# A nanobody against agmatinase

The target was agmatinase from Streptomycetaceae: MAISVQVRTFTGTTETTCTHPAVAAVCSRAANEKLPLLGLIDPYDDTVFNCSQLRALIPELRALANDSAADEAEAVRGILALTAQVERQPHRYLVFNGD

The starting nanobody, numbered sequentially along its chain, was: EVQLVESGGGVVQPGGSLRLSCAASGFTFSNYELYWYRQAAGIERELIASIFTLGVTIYVDSVKGRFTISRDNSENTMYLQMNSLRAEDTGLYYCASAEASLAFVGEDDIQYWGQGTLVTVSS

Modelled complex:
């Protein structure tokens, strides 16, 4: 199971991609902890978050990082870098791209 | 004193390859996130690739699949392998570093910058 994280425009064009094997582990932990947003990520399909949802998503990411192994914490930091891109530019989406 | 020194820039034909290096002195890479930025004439400098301490990589889509960022912490050196070069890749390439943290590191948070190495893609 491999999950990448992308910033996409409203037309579906990918602008930025973050990859690491630990991203899948982060998503699995979010599902096991039943986090309201991150826990909904589908490891086999795309899961899309808009800018307004990031207000709630970012705290979930930070909570996971505080309680994680170093490689998972680093994966969260990579995801947070992409959230910042979505917040800075209009009409961008954070996408978790499952296999 | 901390220094980042880029090398490997030059003139290359479209479709060609270059490998850029960034060597650090005055600190060790092991606790640093590393970045390549690019600046074309008349445009703001843009982040094109990042590599974190445990192997997270981030690429802008315009270089993904053509460029590969890597690091060798034992030699305090970061690399950018650039394949399938296009005229649009012409510019000044900077290496940059910031200490790892849980907070996002944007351009304003970069602690060390190199002076840049020029890449020219022309026929």
């Amino acid at each position: 199971m491999a999950i990448s994280v992308q910033v996409r425009t409203f037309t579906g064009t990918t602008e930025t991609t973050c990859t690491h094997p630990a991203v899948a582990a982060v998503c699995s932990r979010a599902a096991n902890e039943k986090l309201p947003l991150l826990g909904l990520i589908d490891p086999y399909d795309d899961t899309v978050f808009n800018c307004s949802q990031l207000r709630a998503l970012i705290p979930e990411l930070r909570a996971l990082a505080n309680d994680s192994a170093a490689d998972e914490a680093e994966a969260v930091r990579g995801i947070l870098a992409l959230t910042a891109q979505v917040e800075r530019q209009p009409h961008r989406y954070l996408v978790f791209n499952g296999d | 004193e901390v220094q980042l020194v880029e090398s490997g820039g030059g003139v290359v034909q479209p479709g060609g390859s270059l490998r850029l290096s960034c060597a650090a002195s005055g600190f060790t890479f092991s606790n640093y996130e590393l970045y390549w930025y690019r600046q074309a004439a008349g445009i703001e400098r843009e982040l094109i690739a990042s590599i974190f301490t445990l192997g997270v990589t981030i690429y802008v889509d315009s270089v993904k699949g053509r460029f590969t960022i890597s690091r060798d912490n034992s030699e305090n050196t970061m690399y950018l392998q650039m394949n399938s070069l296009r005229a649009e890749d012409t510019g000044l390439y900077y290496c940059a570093s910031a200490e790892a943290s849980l907070a996002f590191v944007g351009e304003d948070d970069i602690q060390y910058w190199g002076q840049g190495t020029l890449v020219t893609v022309s026929s």

All structures and binding effects described here, however plausible, were computed rather than measured.

## The helical face and the strand edge

Round 1 made Ala100→Leu in the binder's CDR3, where alanine had grazed the target's helical Arg77. For predicted binding, the substitution was very harmful. No reliable complex emerged, so contacts could not explain the result, though leucine may have been too bulky.

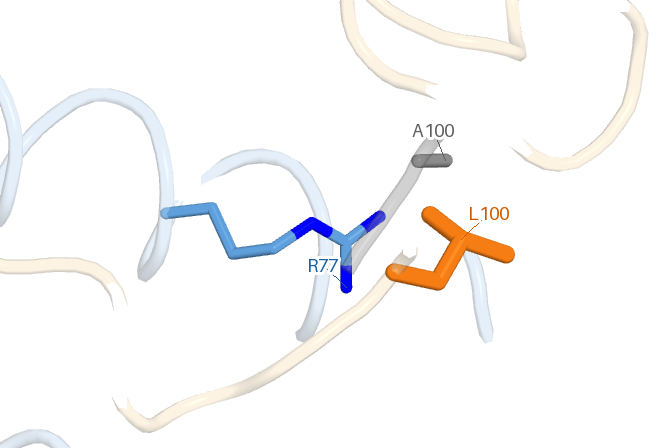
Ala100→Leu beside target Arg77, with the old side chain gray, the new one orange and target residues blue. These views use one predicted model apiece and draw its polar contacts as dashes; a bond that most other predictions lack is treated as absent in the text.

Round 2 made Thr57→Leu in CDR2. Threonine had hydrogen-bonded to Thr19, on a target strand, through both backbone and side chain. Predicted binding rose sharply, and the variant became the parent sequence. Leucine kept only the backbone pairing, so the side-chain bond was apparently dispensable. No new contact accounted for the gain.

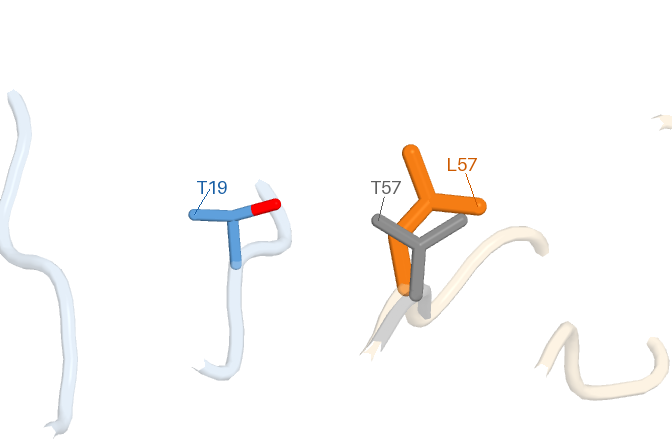
Thr57→Leu beside target Thr19.

Round 3 combined Thr53→Ile, Val56→Gly, Leu102→Ile and Ala103→Gln. Thr53 and Val56 had hydrogen-bonded to target Glu74, with Val56 also resting against it and His20. Leu102 had brushed target Ala65, Asn66, Arg77 and Leu80, while Ala103 had no lasting partner. The variant was predicted to bind more strongly than the parent sequence, and all four substitutions were carried forward.

Ile102 settled against target Ala65 and Arg77 and made a backbone hydrogen bond to Arg62, which Gln103 just reached. Ile53 kept only its backbone bond, and Gly56 made faint contact. Binder Leu54 lost its bond to target His20, and binder Phe104 left target Ala81. Firmer seating of Ile102 may have outweighed these losses, but no substitution was isolated.

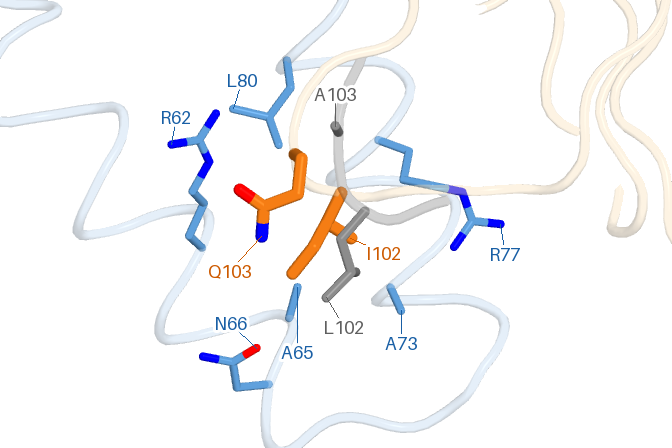
Leu102→Ile and Ala103→Gln near target Arg62, Ala65 and Arg77.

## CDR2 and its neighboring loops

Round 4 introduced Gly55→Glu, Ile58→Leu, Ser101→Asp and Ile102→Glu. Gly55 had skimmed the target loop around Pro21, Ile58 had lain against target Cys18 and Leu82, Ser101 had grazed target Arg77, and Ile102 had engaged target Arg62, Ala65 and Arg77. The set was a large loss for predicted binding. Glu55 met target Pro21, Leu58 added target Thr16, and Asp101 made a backbone bond to Arg77, but Glu102 retained only a light touch there. Losing the hydrophobic contact at 102 may have contributed.

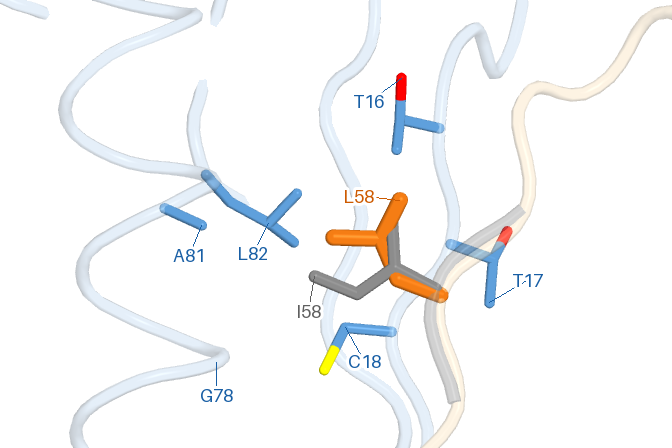
Ile58→Leu among target Thr16, Cys18 and Leu82.

Round 5 made Glu33→Arg, Gly56→Val, Ile102→Gly and Gln103→Asp. Glu33, in CDR1, had formed a salt bridge with target Arg77 while sitting near the like-charged target Glu74. Ile102 had held its helical site, and Gly56 and Gln103 had made only glancing contacts. For predicted binding, the combination was inconsequential, and the parent sequence stayed.

Arg33 now faced the positive charge of Arg77, and Gly102 lost contact. However, Asp103 formed a salt bridge with target Arg62, and Val56 lay against target His20, Glu74 and Gly78. Gains and losses plausibly cancelled.

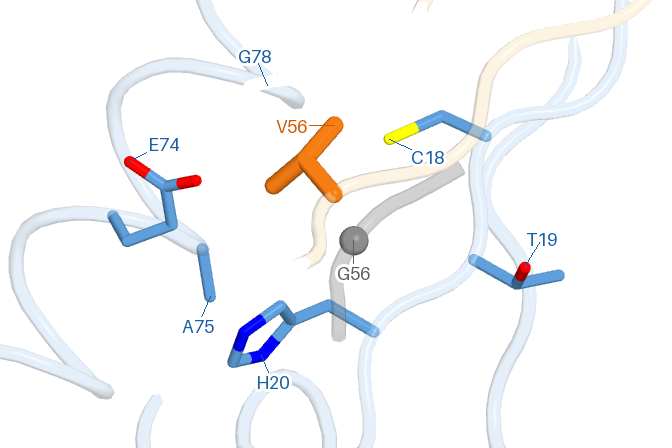
Gly56→Val near target His20, Glu74 and Gly78.

Round 6 tested Ile58→Leu alone, at the contact with target Cys18 and Leu82. Predicted binding dropped. Leucine kept both partners and reached target Thr16, but binder Phe52 no longer rested on target Arg77. Since these side chains are isomers, shape probably mattered: isoleucine branches closer to the backbone.

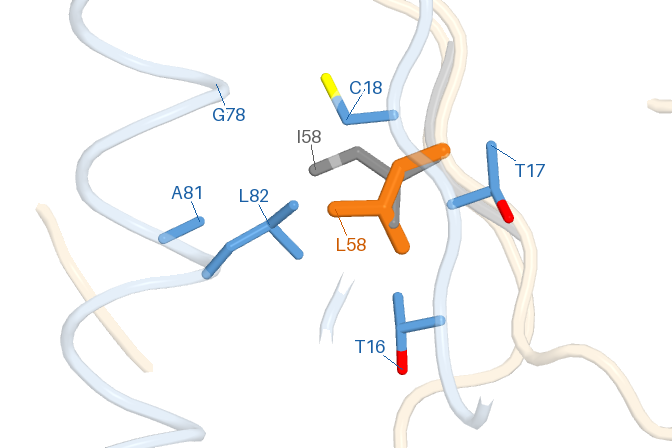
Ile58→Leu beside target Thr16, Cys18 and Leu82.

Round 7 made Leu54→Phe, where leucine had covered target Ala70, Asp71 and Glu74 and made a backbone bond to Glu74. The variant was predicted to bind about as strongly as the parent sequence, which was retained. Phenylalanine reproduced those contacts, suggesting room for a ring but no reward for one.

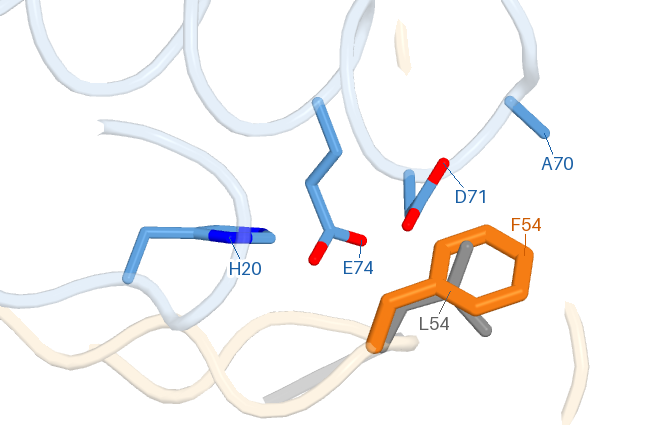
Leu54→Phe against target Ala70, Asp71 and Glu74.

Round 8 combined Gly55→Lys, Gly56→Glu, Ile58→Pro and Ile102→Leu. The glycines had skimmed target Thr19, His20, Pro21 and Glu74, while the isoleucines had occupied their sites by target Cys18 and Ala65. Together these were a large loss for predicted binding, and the binder could not be placed with confidence. Proline and the loss of flexible glycines may have distorted CDR2.

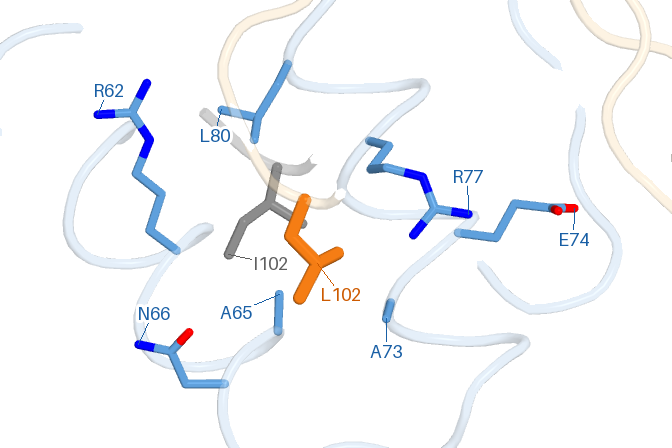
Ile102→Leu near target Arg62, Ala65 and Arg77, with the variant laid onto the parent sequence's pose.

Round 9 made Phe52→Leu, Leu54→Tyr, Gly55→Arg and Ile58→Ala. Phe52 had lain across target Glu74, Arg77 and Gly78, with Leu54 also on Glu74 and Gly55 just reaching it. Ile58 had bridged target Cys18 and Leu82. For modelled binding, the set was very harmful. No dependable complex was available to interpret, although shrinking residues 52 and 58 could have removed important hydrophobic contact.

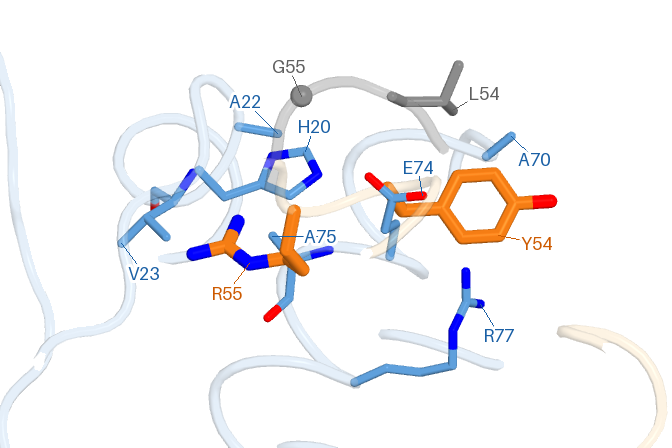
Gly55→Arg and Leu54→Tyr near target His20, Ala70 and Glu74, overlaid on the parent sequence's pose.

## Along the target strand

Round 10 introduced Phe52→Ile, Leu57→Tyr, Ile58→Leu and Tyr59→Arg. Leu57 and Tyr59 had paired backbones with target Thr19 and Thr17, while Phe52 and Ile58 had reached the target helix. Predicted binding dropped steeply, leaving no trustworthy pose. Leu58 had been unfavorable alone, but less severely, so the other substitutions probably added to the damage.

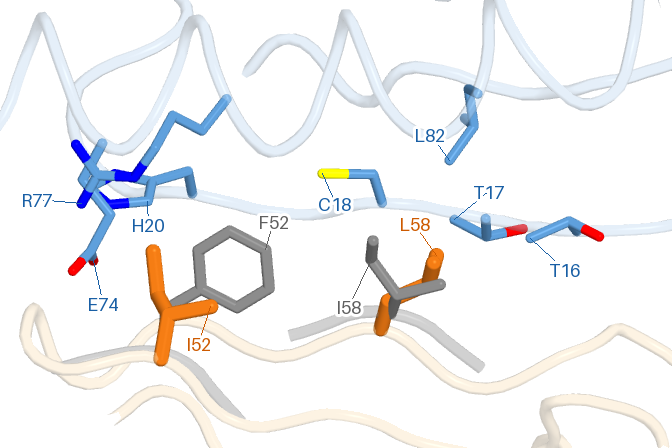
Ile58→Leu and Phe52→Ile near target Cys18, Arg77 and Leu82, overlaid on the parent sequence's pose.

Round 11 made Tyr59→Phe, removing the hydroxyl from the residue paired with target Thr17. The variant was predicted to bind about as well as the parent sequence and was not adopted. The backbone hydrogen bond persisted, suggesting that the hydroxyl contributed little.

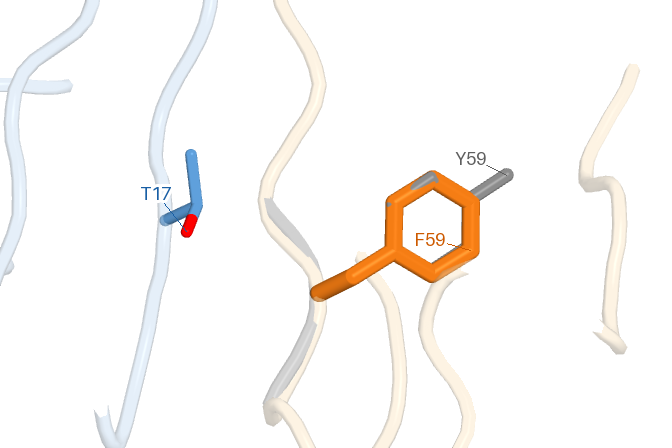
Tyr59→Phe beside target Thr17.

Round 12 combined Leu54→Gln, Gly56→Val, Leu57→Thr and Ser101→Asp. Leu54 had covered target Ala70, Asp71 and Glu74, Leu57 had paired with target Thr19, and the other two had touched only lightly. The set was a large loss for computed binding. Yet Gln54 added a backbone bond to target His20, Val56 met target His20, Glu74 and Ala75, and Thr57 regained its side-chain bond. These contacts did not explain the loss, though reversing round 2 was a plausible cause.

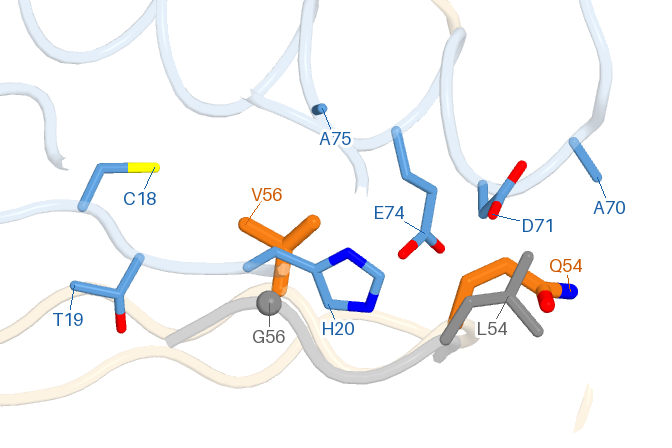
Leu54→Gln and Gly56→Val near target His20, Glu74 and Ala75.

## Between strand and helix

Round 13 made Ile58→Phe, where isoleucine had spanned the target's strand at Cys18 and its helix at Leu82. For predicted binding, this was very harmful. The ring touched target Thr16 and Leu82 but lost Cys18. Binder Phe52 came off target Arg77, although binder Phe104 regained target Ala81. The larger side chain probably shifted how the binder sat.

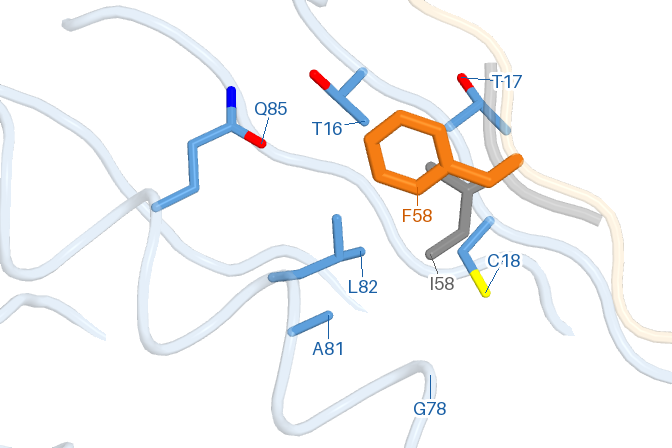
Ile58→Phe among target Thr16, Cys18 and Leu82.

Round 14 placed Ile58→Asn at the same contact with target Cys18 and Leu82. Predicted binding fell sharply, and no reliable arrangement was found. Burying an amide among nonpolar neighbors costs hydrogen bonds to water, which may explain the result.

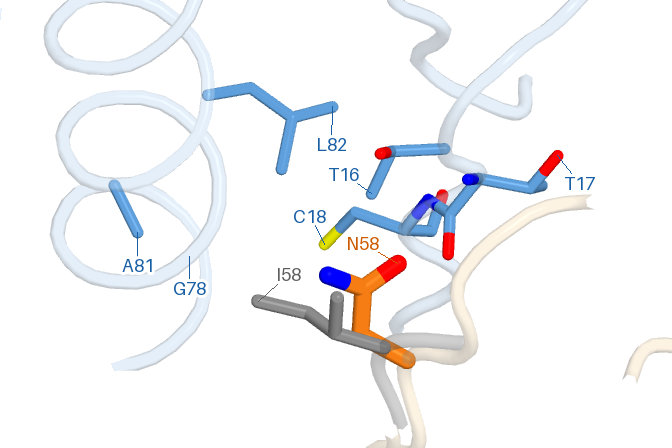
Ile58→Asn near target Cys18 and Leu82, overlaid on the parent sequence's pose.

Round 15 made Glu33→Asp, Leu57→His, Ile58→Thr and Ile102→Gln. Glu33 and Ile102 had both engaged target Arg77, while Leu57 and Ile58 had met target Thr19 and Cys18, respectively. The variant was predicted to bind far less strongly than the parent sequence. Its placement was uncertain, but making three hydrophobic residues polar and shortening the salt-bridging side chain could each have contributed.

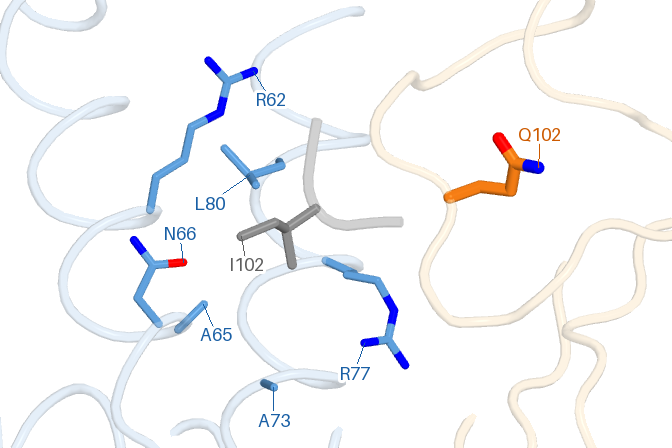
Ile102→Gln near target Arg62, Ala65 and Arg77, overlaid on the parent sequence's pose.

Round 16 combined Ile53→Asn, Leu57→Thr, Ile58→Leu and Val105→Phe. Ile53 and Leu57 had made backbone bonds to target Glu74 and Thr19, Ile58 had spanned target Cys18 and Leu82, and Val105 had brushed target Ala81. The combination was a large loss for predicted binding. Both backbone bonds survived, but Phe105 found no steady partner. As in round 6, Leu58 reached target Thr16 and binder Phe52 left target Arg77. The single substitutions tested earlier pointed to positions 57 and 58 as likely contributors.

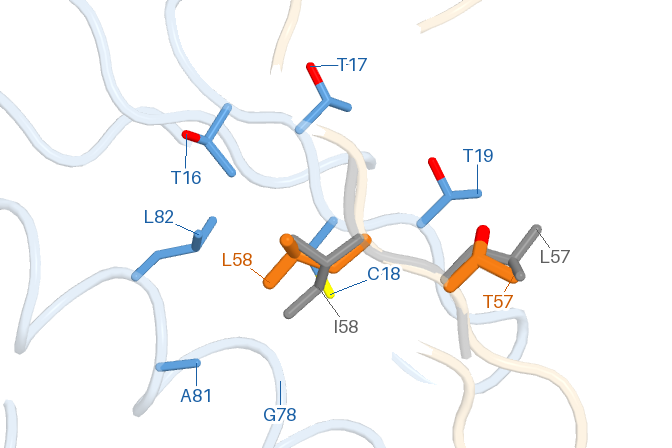
Ile58→Leu and Leu57→Thr beside target Cys18, Thr19 and Leu82.

Round 17 made Ile58→Ala, again at the contact with target Cys18 and Leu82. For predicted binding, the substitution was very harmful. Alanine reached only Cys18, and binder Phe52 again lost target Arg77. A methyl group was probably too short to link strand and helix.

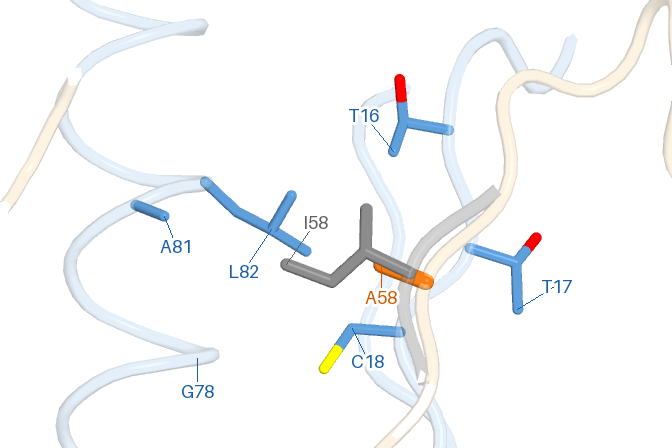
Ile58→Ala near target Cys18 and Leu82.

## The whole interface

The best design was that of round 3, carrying Thr53→Ile, Val56→Gly, Thr57→Leu, Leu102→Ile and Ala103→Gln. It was predicted to bind far better than the starting nanobody, through a confidently modelled interface.

Its sequence was: EVQLVESGGGVVQPGGSLRLSCAASGFTFSNYELYWYRQAAGIERELIASIFILGGLIYVDSVKGRFTISRDNSENTMYLQMNSLRAEDTGLYYCASAEASIQFVGEDDIQYWGQGTLVTVSS

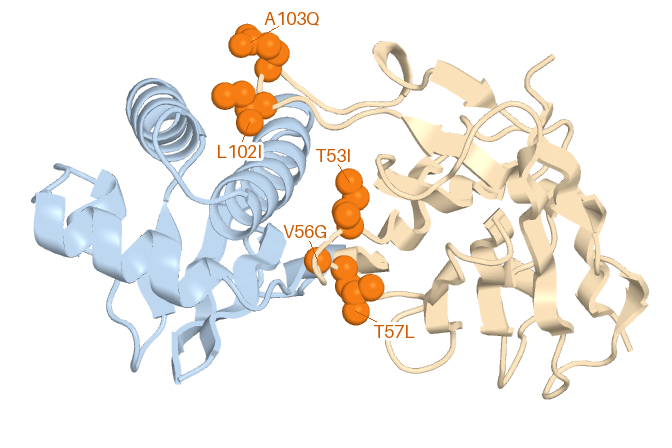
The final complex, with the target pale blue, the binder pale orange and side chains that differ from the start as orange spheres.

The predictions favored a binder whose backbone at 57, 59 and 61 paired with target Thr19, Thr17 and Glu15. Within that stretch, they preferred leucine to threonine at 57, and isoleucine at 58 to every alternative tried, apparently for its fit against target Cys18 and Leu82.

On the helical face, the favored design made backbone bonds from 53 and 54 to target Glu74. It surrounded target Arg77 with acidic Glu33, aromatic Phe52, small Ala100 and hydrophobic Ile102. Of these four, only Ala100 was tested alone, and Glu33 and Ile102 could be replaced at little predicted cost alongside other changes. Positions 54 and 59 both tolerated phenylalanine.

The predictions argued against leucine's bulk at 100, and against smaller, polar, aromatic or differently branched residues at 58. For this target, well-fitted hydrophobic side chains on a paired backbone appeared to count for more than extra polar contacts.